The target is the RlpA-like protein double-psi beta-barrel domain-containing protein from Hymenoscyphus.

Target sequence: MQFPECILATLALSLPLASAFSGKATFYEPNGLGSCGQQLTADSGTVALSRSHDGNCGRTVRVNLNGRSVTAKVADACSGCVSDGIDLTKSKFLELGGNTGTASLSVSWDFV

Starting minibinder sequence: SLRRLRRSFRKYKRLKRRVNRFLRKFKKKAPGKPADVNRAESYMKEADRAYKNGRKDLLDNYYDKTKAQYKYMQQEYRKL

Predicted complex (target, then binder):
């Protein structure tokens, strides 16, 4: 008499194949109205996306650099950003490991 | 150095003058784009502060941002 092995079927959620964006991250210190209608400061914890990413107000992005990760809410448009470039409020840029002597960081990012 | 800071600021002042003159036209012709105006003005305010605080690194950063925003807004203005 052979006991069948009871295999617990674990539901493996297949993550969809996703392409993170790659681009230049810079910083700024907003003081006033952003393009999403919110009054912003350097401490708002927000990001400005390039115009190619218009329509994403209120979404959250995760930005990755060298094993560090930060999240920021989309609250502005960076009209001077090219392609997948982003402009982080200064507090988020520092949190990611930047400093004010660094013109830009090469990051990956995606919507979460 | 103080010399390099002052040179950066003279370059920035020339840009600021051009941008402020342009913004008067832009506000009239594109009144529905206050966020673009605010972004340019915010960069210039921070460039001024950076110079006052002796921070050449921040001044150069906000000079570059002001210039890029200005170029974008000039492109949008020409479409109107």
């Amino acid at each position: 008499m052979q006991f069948p092995e009871c295999i617990l079927a674990t539901l493996a959620l297949s993550l969809p194949l996703a392409s993170a964006f790659s681009g230049k991250a810079t910083f700024y210190e907003p003081n006033g109205l952003g393009s999403c209608g919110q009054q912003l400061t350097a401490d708002s914890g927000t990001v400005a996306l390039s115009r190619s990413h218009d329509g994403n107000c209120g979404r959250t992005v995760r930005v990755n650099l060298n094993g560090r990760s930060v999240t920021a809410k989309v609250a502005d448009a960076c009209s001077g950003c090219v392609s997948d470039g982003i402009d982080l409020t200064k507090s988020k840029f520092l949190e990611l490991g930047g400093n004010t002597g660094t013109a830009s960081l090469s990051v990956s990012w995606d919507f979460v | 150095s103080l010399r390099r800071l002052r040179r950066s600021f003279r370059k920035y002042k020339r840009l600021k003058r051009r941008v402020n003159r342009f913004l008067r036209k832009f506000k009239k012709k594109a009144p529905g784009k206050p966020a673009d105006v605010n972004r340019a003005e915010s960069y210039m305010k921070e460039a001024d502060r950076a110079y006052k605080n002796g921070r050449k690194d921040l001044l150069d950063n906000y000079y570059d941002k002001t210039k890029a925003q200005y170029k974008y807004m000039q492109q949008e203005y020409r479409k109107l």

All structures and outcomes described here were computed by structure prediction, and no binding was measured.

## Trial 1: A35V

With A35V, in the binder's second helix, the design was predicted to bind worse. Ala35 had rested against the target loop at Gly34 and Ser35. Valine kept those contacts and also reached Leu33, while binder Tyr43 and Glu46 lost their packing against target Tyr28 and Glu29. A branched side chain may have been too bulky so close to the loop's backbone.

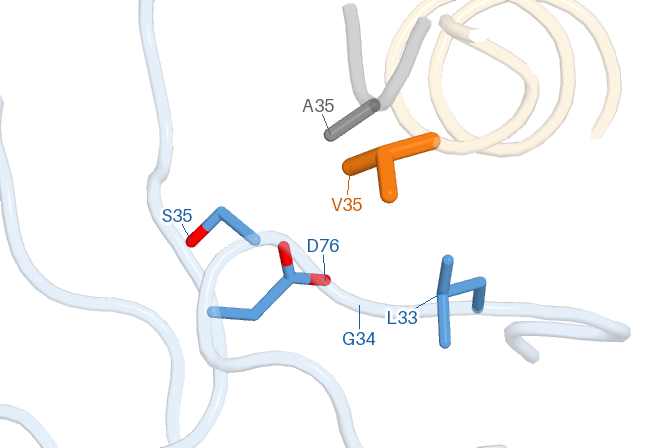
A35V beside target Leu33, Gly34, Ser35 and Asp76, with the old side chain gray, the new one orange and target residues blue. The close-ups each come from a single predicted structure, whose polar contacts are dashed; some don't hold up in repeat predictions, and the text doesn't count them.

## Trial 2: A35E and K65A

The pair A35E and K65A scored far below the working design, and the binder could not be placed reliably. Lys65, in the third helix, had formed a hydrogen bond to target Thr26 and a salt bridge with Asp87, neither of which an alanine side chain can make. That loss or the larger, charged residue at position 35 could have been responsible.

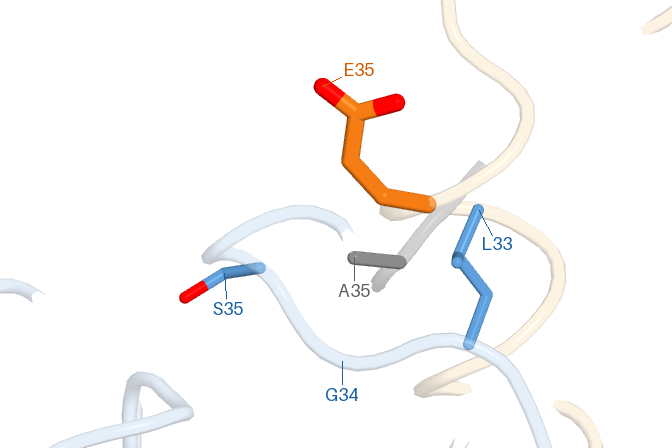
A35E with target Leu33, Gly34 and Ser35.

## Trial 3: A35R and D36Q

Combining A35R and D36Q in the second helix gave much worse predicted binding and no dependable pose. Neutral glutamine could not replace the salt bridge from binder Asp36 to target Arg51, and arginine brought a long side chain to the loop contact. Their effects could not be separated.

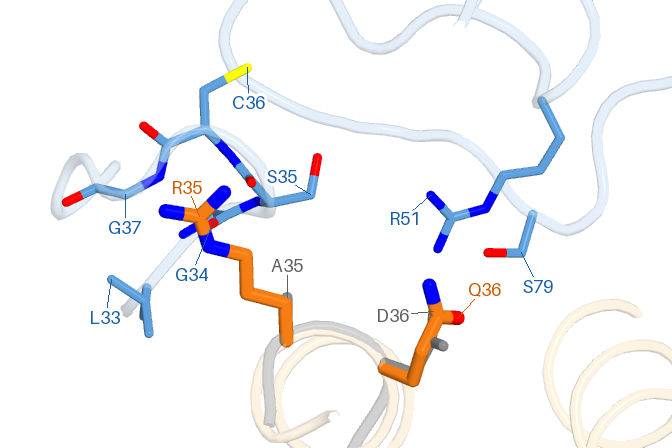
A35R and D36Q laid onto the earlier pose, near target Leu33 to Gly37, Arg51 and Ser79.

## Trial 4: N38R, N61M and Q69K

Under N38R, N61M and Q69K, the modelled interface deteriorated sharply, leaving the binder's placement uncertain. In the second helix, Asn38 had grazed target Asn31 to Leu33. In the third, Asn61 had no consistent partner and Gln69 only brushed target Ser79. Such light contacts did not explain so large a decline.

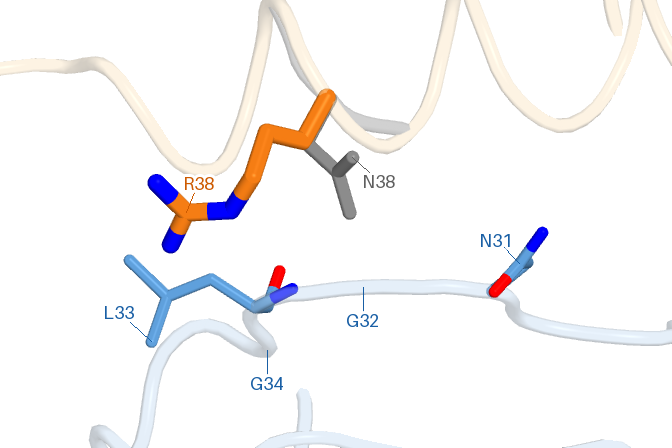
N38R laid onto the earlier pose, beside target Asn31 to Gly34.

## Trial 5: S1D

S1D, at the binder's amino terminus, scored about level with the working design and was not kept. Neither serine nor aspartate held a contact with the target. The packing of binder Tyr43 and Glu46 disappeared just as in trial 1, which suggested that this loss alone did not account for the valine result.

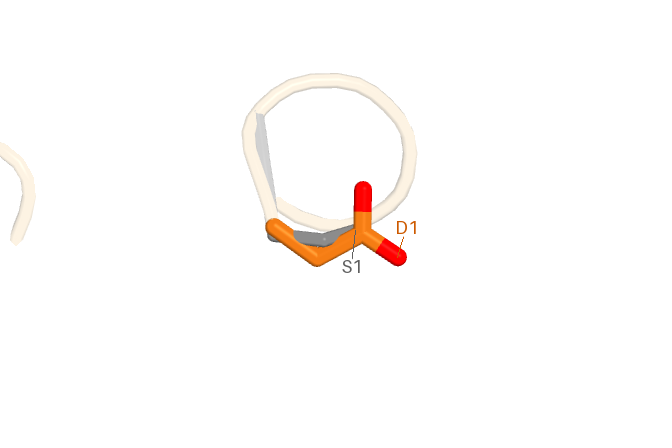
S1D with the old binder laid onto the new pose and no target residue close enough to draw.

## Trial 6: N38L

On its own, N38L was predicted to bind far worse, and no reliable complex emerged. Asn38 had lain lightly along target Asn31, Gly32 and Leu33. Leucine is similar in size but has no amide, so this stretch of loop may have favored a polar neighbor.

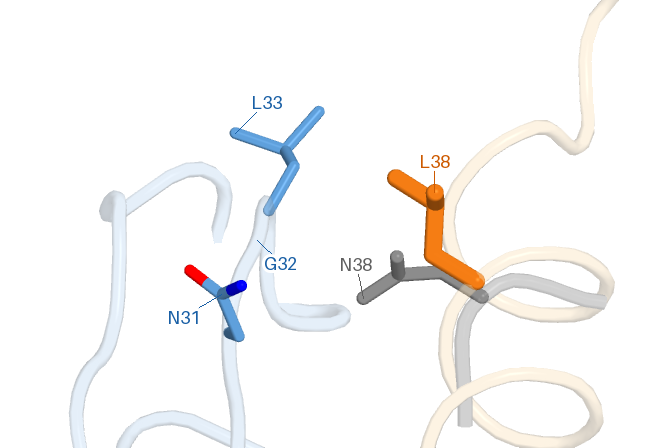
N38L next to target Asn31, Gly32 and Leu33.

## Trial 7: R55E

The modelled interface improved with R55E, in the loop between the binder's second and third helices, and this variant became the working design. Arginine had just reached target Thr100, and glutamate lightly touched both Thr100 and Gly101. These contacts hardly explained the gain. Reducing the binder's strong positive charge may have helped, provided the side chain otherwise suited the site.

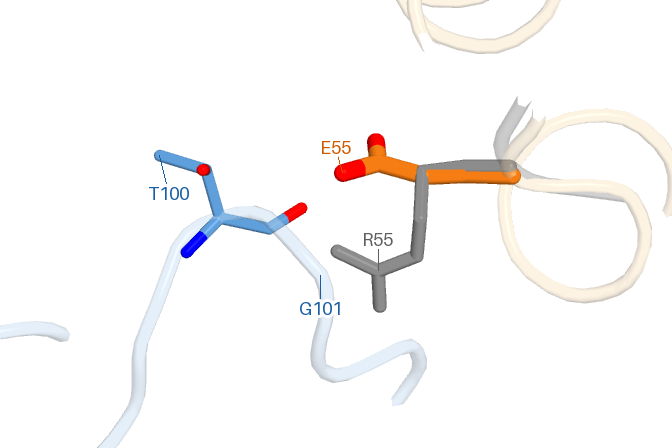
R55E near target Thr100 and Gly101, with the old binder laid onto the new pose.

## Trial 8: Q69R and Y72M

Together, Q69R and Y72M in the third helix scored far below the working design and yielded no trustworthy pose. In the working design, Gln69 hydrogen-bonded to target Ser79, while Tyr72 lay against Ser79 and Arg51 and hydrogen-bonded to the latter. Methionine lacked the ring and hydroxyl, and the new arginine might have repelled target Arg51. Either could have contributed.

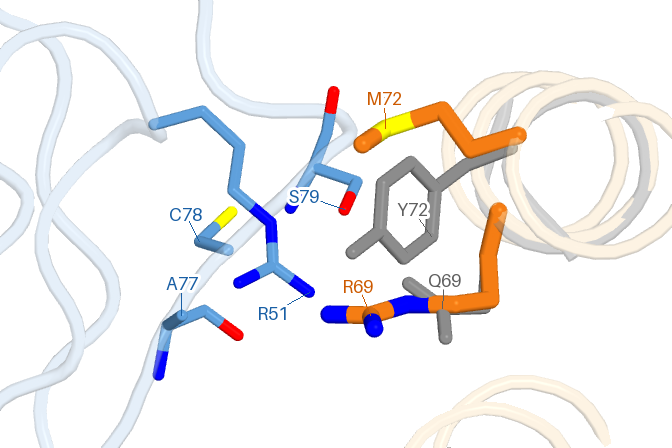
Y72M and Q69R laid onto the earlier pose, with target Arg51 and Ala77 to Ser79.

## Trial 9: A35L

Predicted binding became much worse with A35L. Like valine, leucine added target Leu33 to the contacts with Gly34 and Ser35. However, binder Asp36 lost its salt bridge with target Arg51, and binder Asn38 lost a hydrogen bond to the Leu33 backbone. The extra bulk probably shifted the helix at the expense of its neighbors' polar contacts.

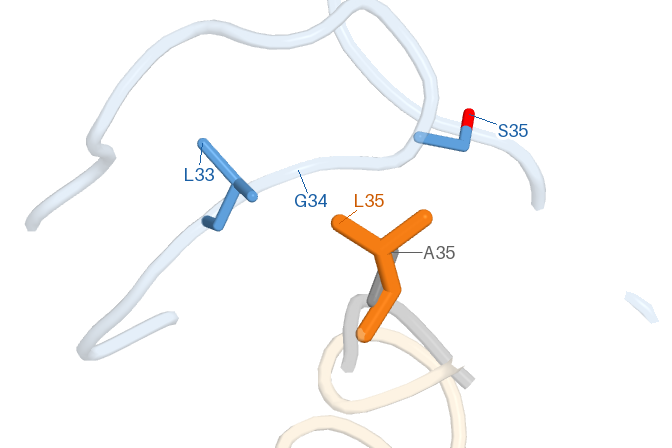
A35L against target Leu33, Gly34 and Ser35.

## Trial 10: N38L

N38L, now made in the design carrying Glu55, scored below the working design. This time leucine settled against target Pro30, Asn31 and Gly32, but it could not make asparagine's hydrogen bond to the Leu33 backbone. Both leucine trials suggested that nonpolar contact was a poor substitute for an amide here.

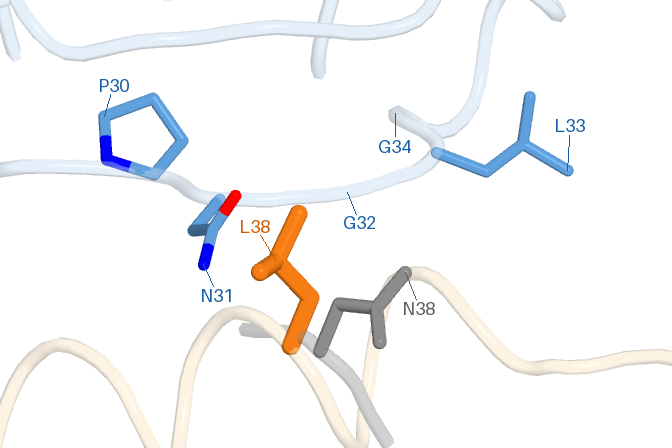
N38L along target Pro30 to Gly34.

## Trial 11: R39P

The change R39P, in the second helix, was predicted to bind far worse and left the pose unresolved. Arg39 had formed salt bridges with target Asp76 and Asp87, hydrogen-bonded to Tyr28 and the Ala77 backbone, and lain against Tyr28 and Cys78. Proline offered no charge or hydrogen-bond donor to this acidic patch, and may also have distorted the helix.

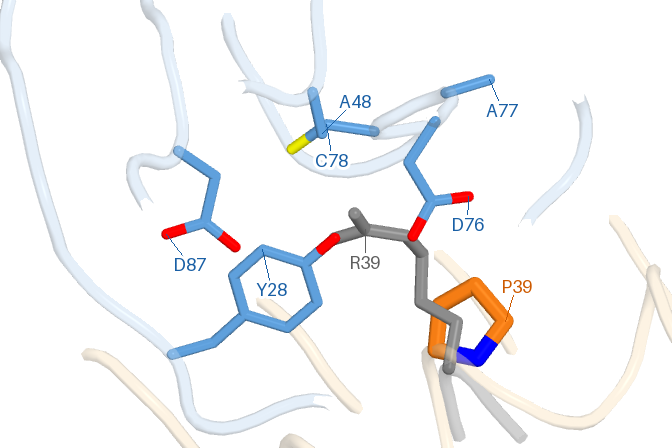
R39P laid onto the earlier pose, among target Tyr28, Asp76, Ala77, Cys78 and Asp87.

## Trial 12: K65I

K65I made the modelled interface deteriorate greatly. Lysine had leaned on and hydrogen-bonded to target Thr26 while pairing with Asp87, whereas isoleucine only skimmed Thr26. The salt bridge from binder Asp36 to target Arg51 and the hydrogen bond from binder Arg39 to target Tyr28 also vanished. These strand residues appeared to need lysine's reach and positive tip, consistent with trial 2.

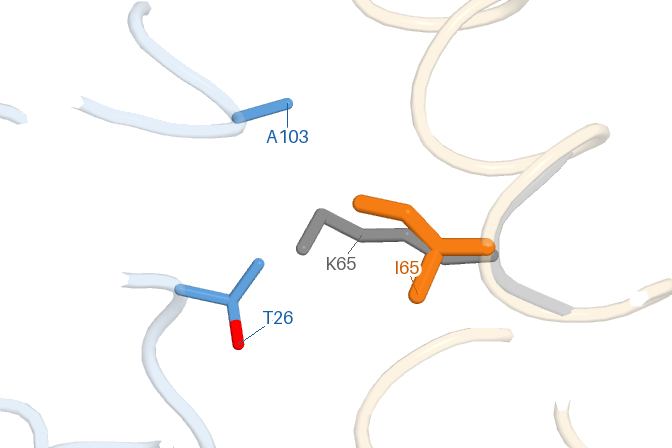
K65I near target Thr26 and Ala103, with the old binder laid onto the new pose.

## Trial 13: R39L, Y43M and E55K

A variant carrying R39L, Y43M and E55K scored far below the working design, with no credible placement. It removed Arg39's charge from the acidic patch and replaced Tyr43, a second-helix residue that had lain against target Tyr28 and hydrogen-bonded to Asp87. It also restored a positive charge at position 55. Any of these could have contributed.

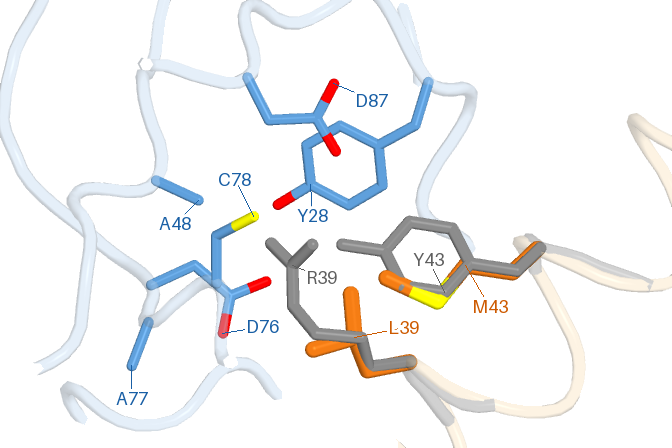
R39L and Y43M laid onto the earlier pose, facing target Tyr28, Asp76 to Cys78 and Asp87.

## Trial 14: A35M and R49H

With A35M and R49H, both in the second helix, predicted binding was far worse. Methionine touched target Leu33 and Gly34 but left Ser35, and histidine lost the salt bridge that Arg49 had made with target Glu29. Binder Asn38 also lost its hydrogen bond to the Leu33 backbone, and Arg39 parted from target Tyr28. Crowding and the lost charge pair were both plausible causes.

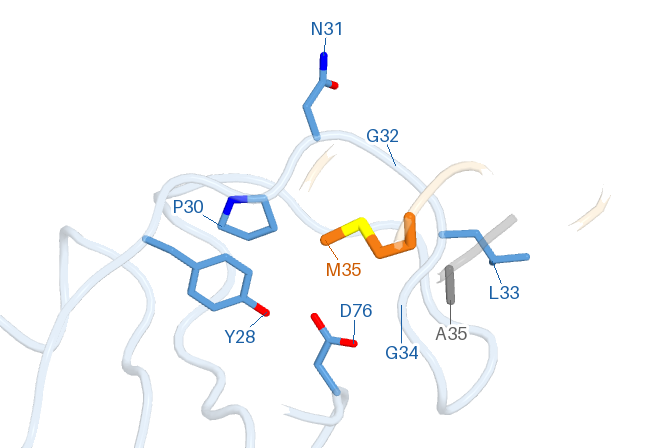
A35M with target Tyr28, Pro30 to Gly34 and Asp76.

## Trial 15: A35F, A68I and Y72D

The modelled interface deteriorated severely with A35F, A68I and Y72D. Phenylalanine kept alanine's loop contacts. In the third helix, Ile68 pressed against target Ser79 and Gly80, where alanine had only brushed Gly80, and Asp72 formed a salt bridge with Arg51 and a hydrogen bond to Ser79. Yet binder Asp36 lost Arg51, and Arg39 lost its hydrogen bond to target Tyr28. New contacts thus did not guarantee a gain, although no single change could be blamed.

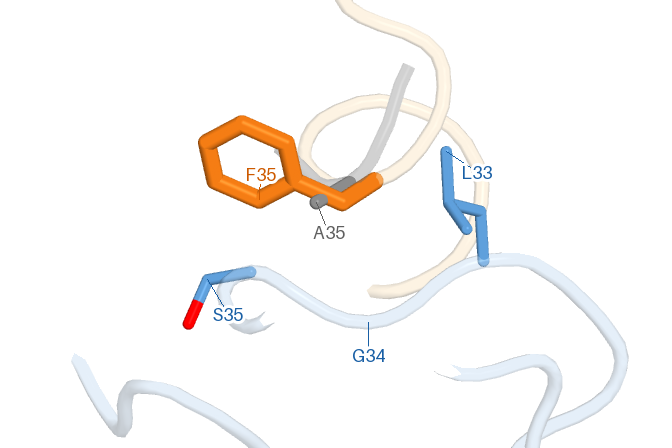
A35F beside target Leu33, Gly34 and Ser35.

## Trial 16: E55D

E55D was predicted to bind worse. The shorter aspartate still grazed target Gly101 but no longer reached Thr100. Because the charge was unchanged, glutamate's advantage may have involved its length or its effect on the binder's loop.

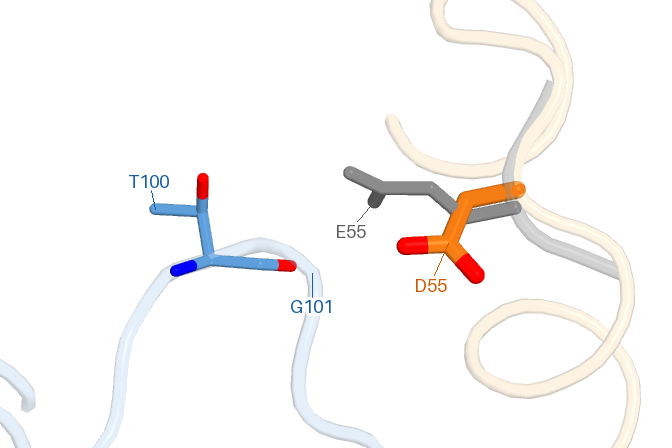
E55D near target Thr100 and Gly101.

## Trial 17: N61D

In the third helix, N61D scored below the working design. Asparagine and aspartate both made only glancing contact with target Ala103, so the contacts did not explain the decline. Added negative charge was evidently not helpful everywhere.

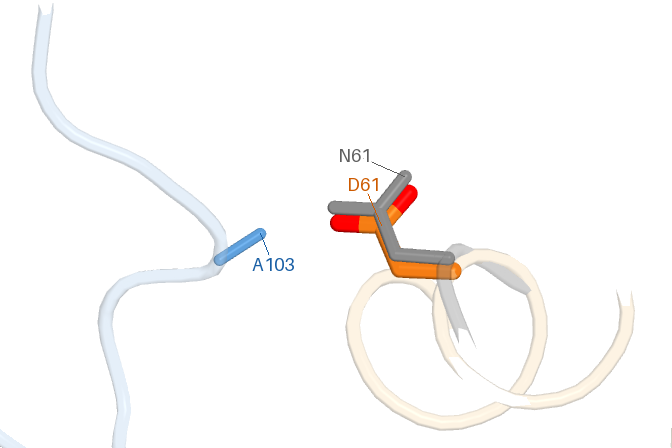
N61D next to target Ala103.

## Trial 18: D57E and T66I

The third-helix changes D57E and T66I were predicted to bind better, and both entered the working design. The longer Glu57 rested against target Ala103, which aspartate had only brushed. Position 66 had no lasting target contact before or after, although isoleucine might have stabilized the binder itself. Neither change was tested alone.

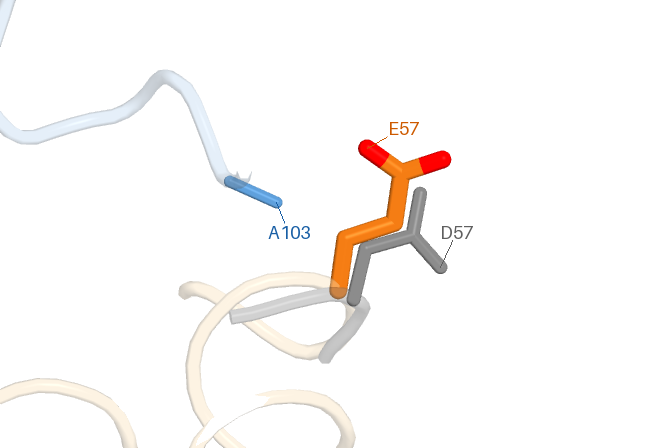
D57E beside target Ala103.

## Trial 19: K13R, E46N and Q69E

With K13R, E46N and Q69E, the modelled interface improved greatly, and all were carried forward. Position 13, in the first helix, made no consistent target contact with either residue. In the second helix, Glu46 had sat close to the like charge of target Glu29, whereas neutral Asn46 hydrogen-bonded to that residue's backbone. Glu69 turned a faint contact with target Ser79 into a hydrogen bond and formed a salt bridge with Arg51.

Elsewhere, binder Pro34 and Ala35 gained contact with target Leu33, and Ala35 left Ser35. Binder Arg39 gave up target Tyr28 and hydrogen-bonded to Ser35. Relieving a repulsion and adding a charge pair offered a likely explanation, but the credit belonged to the changes as a group.

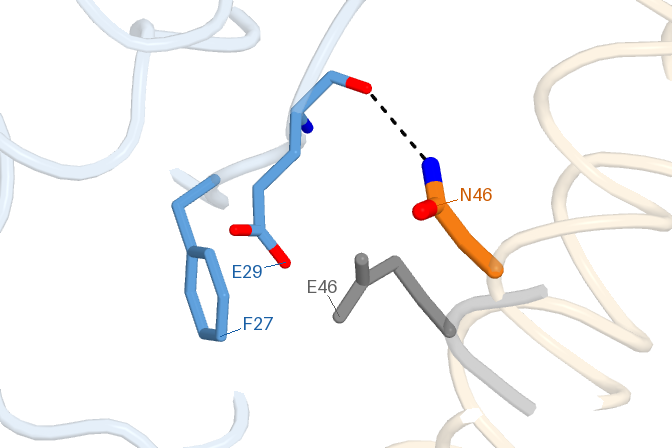
E46N with target Phe27 and Glu29.

## The final design

The best design came from trial 19 and carried K13R, E46N, R55E, D57E, T66I and Q69E. It scored far above the starting design, and its interface was predicted with confidence.

Final sequence: SLRRLRRSFRKYRRLKRRVNRFLRKFKKKAPGKPADVNRAESYMKNADRAYKNGEKELLDNYYDKIKAEYKYMQQEYRKL

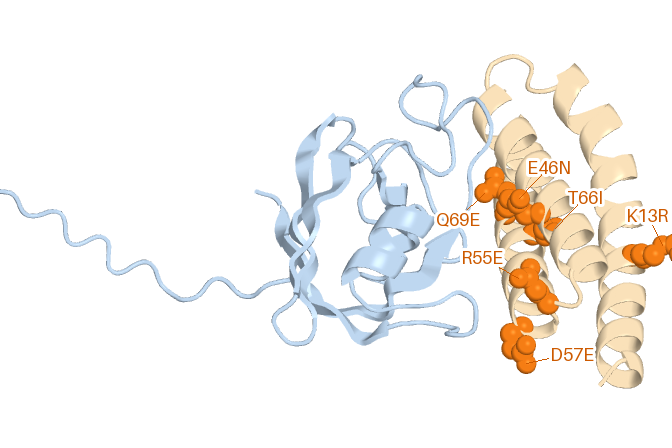
The final complex, with the target pale blue, the binder pale orange and side chains that differ from the start as orange spheres.

## What the predictions favored

The binder's second and third helices carried the interface. Along the target loop from Gly32 to Gly34, the predictions favored a small residue at binder position 35, next to Pro34, and an amide at position 38 to bond with the Leu33 backbone. Every larger residue at position 35 scored lower, alone or in combination.

Charges were best matched to their local partners. Binder Arg39, Arg49 and Lys65 paired with target Asp76, Glu29 and Asp87, respectively, while neutral Asn46 met the Glu29 backbone. Around target Arg51 and Ser79, the preferred arrangement was acidic Asp36 and Glu69 with aromatic Tyr72. Binder Leu58 and Tyr62 supplied nonpolar contact with target Phe27 and Tyr28, although neither was varied. At the edge, glutamate was favored over arginine or aspartate at position 55.

The predictions argued against bulk at position 35, nonpolar replacements at positions 38, 39 and 65, and aspartate at position 61. Less directly, since the evidence came from combined changes, they discouraged an acid at position 46 and a positive charge at position 69.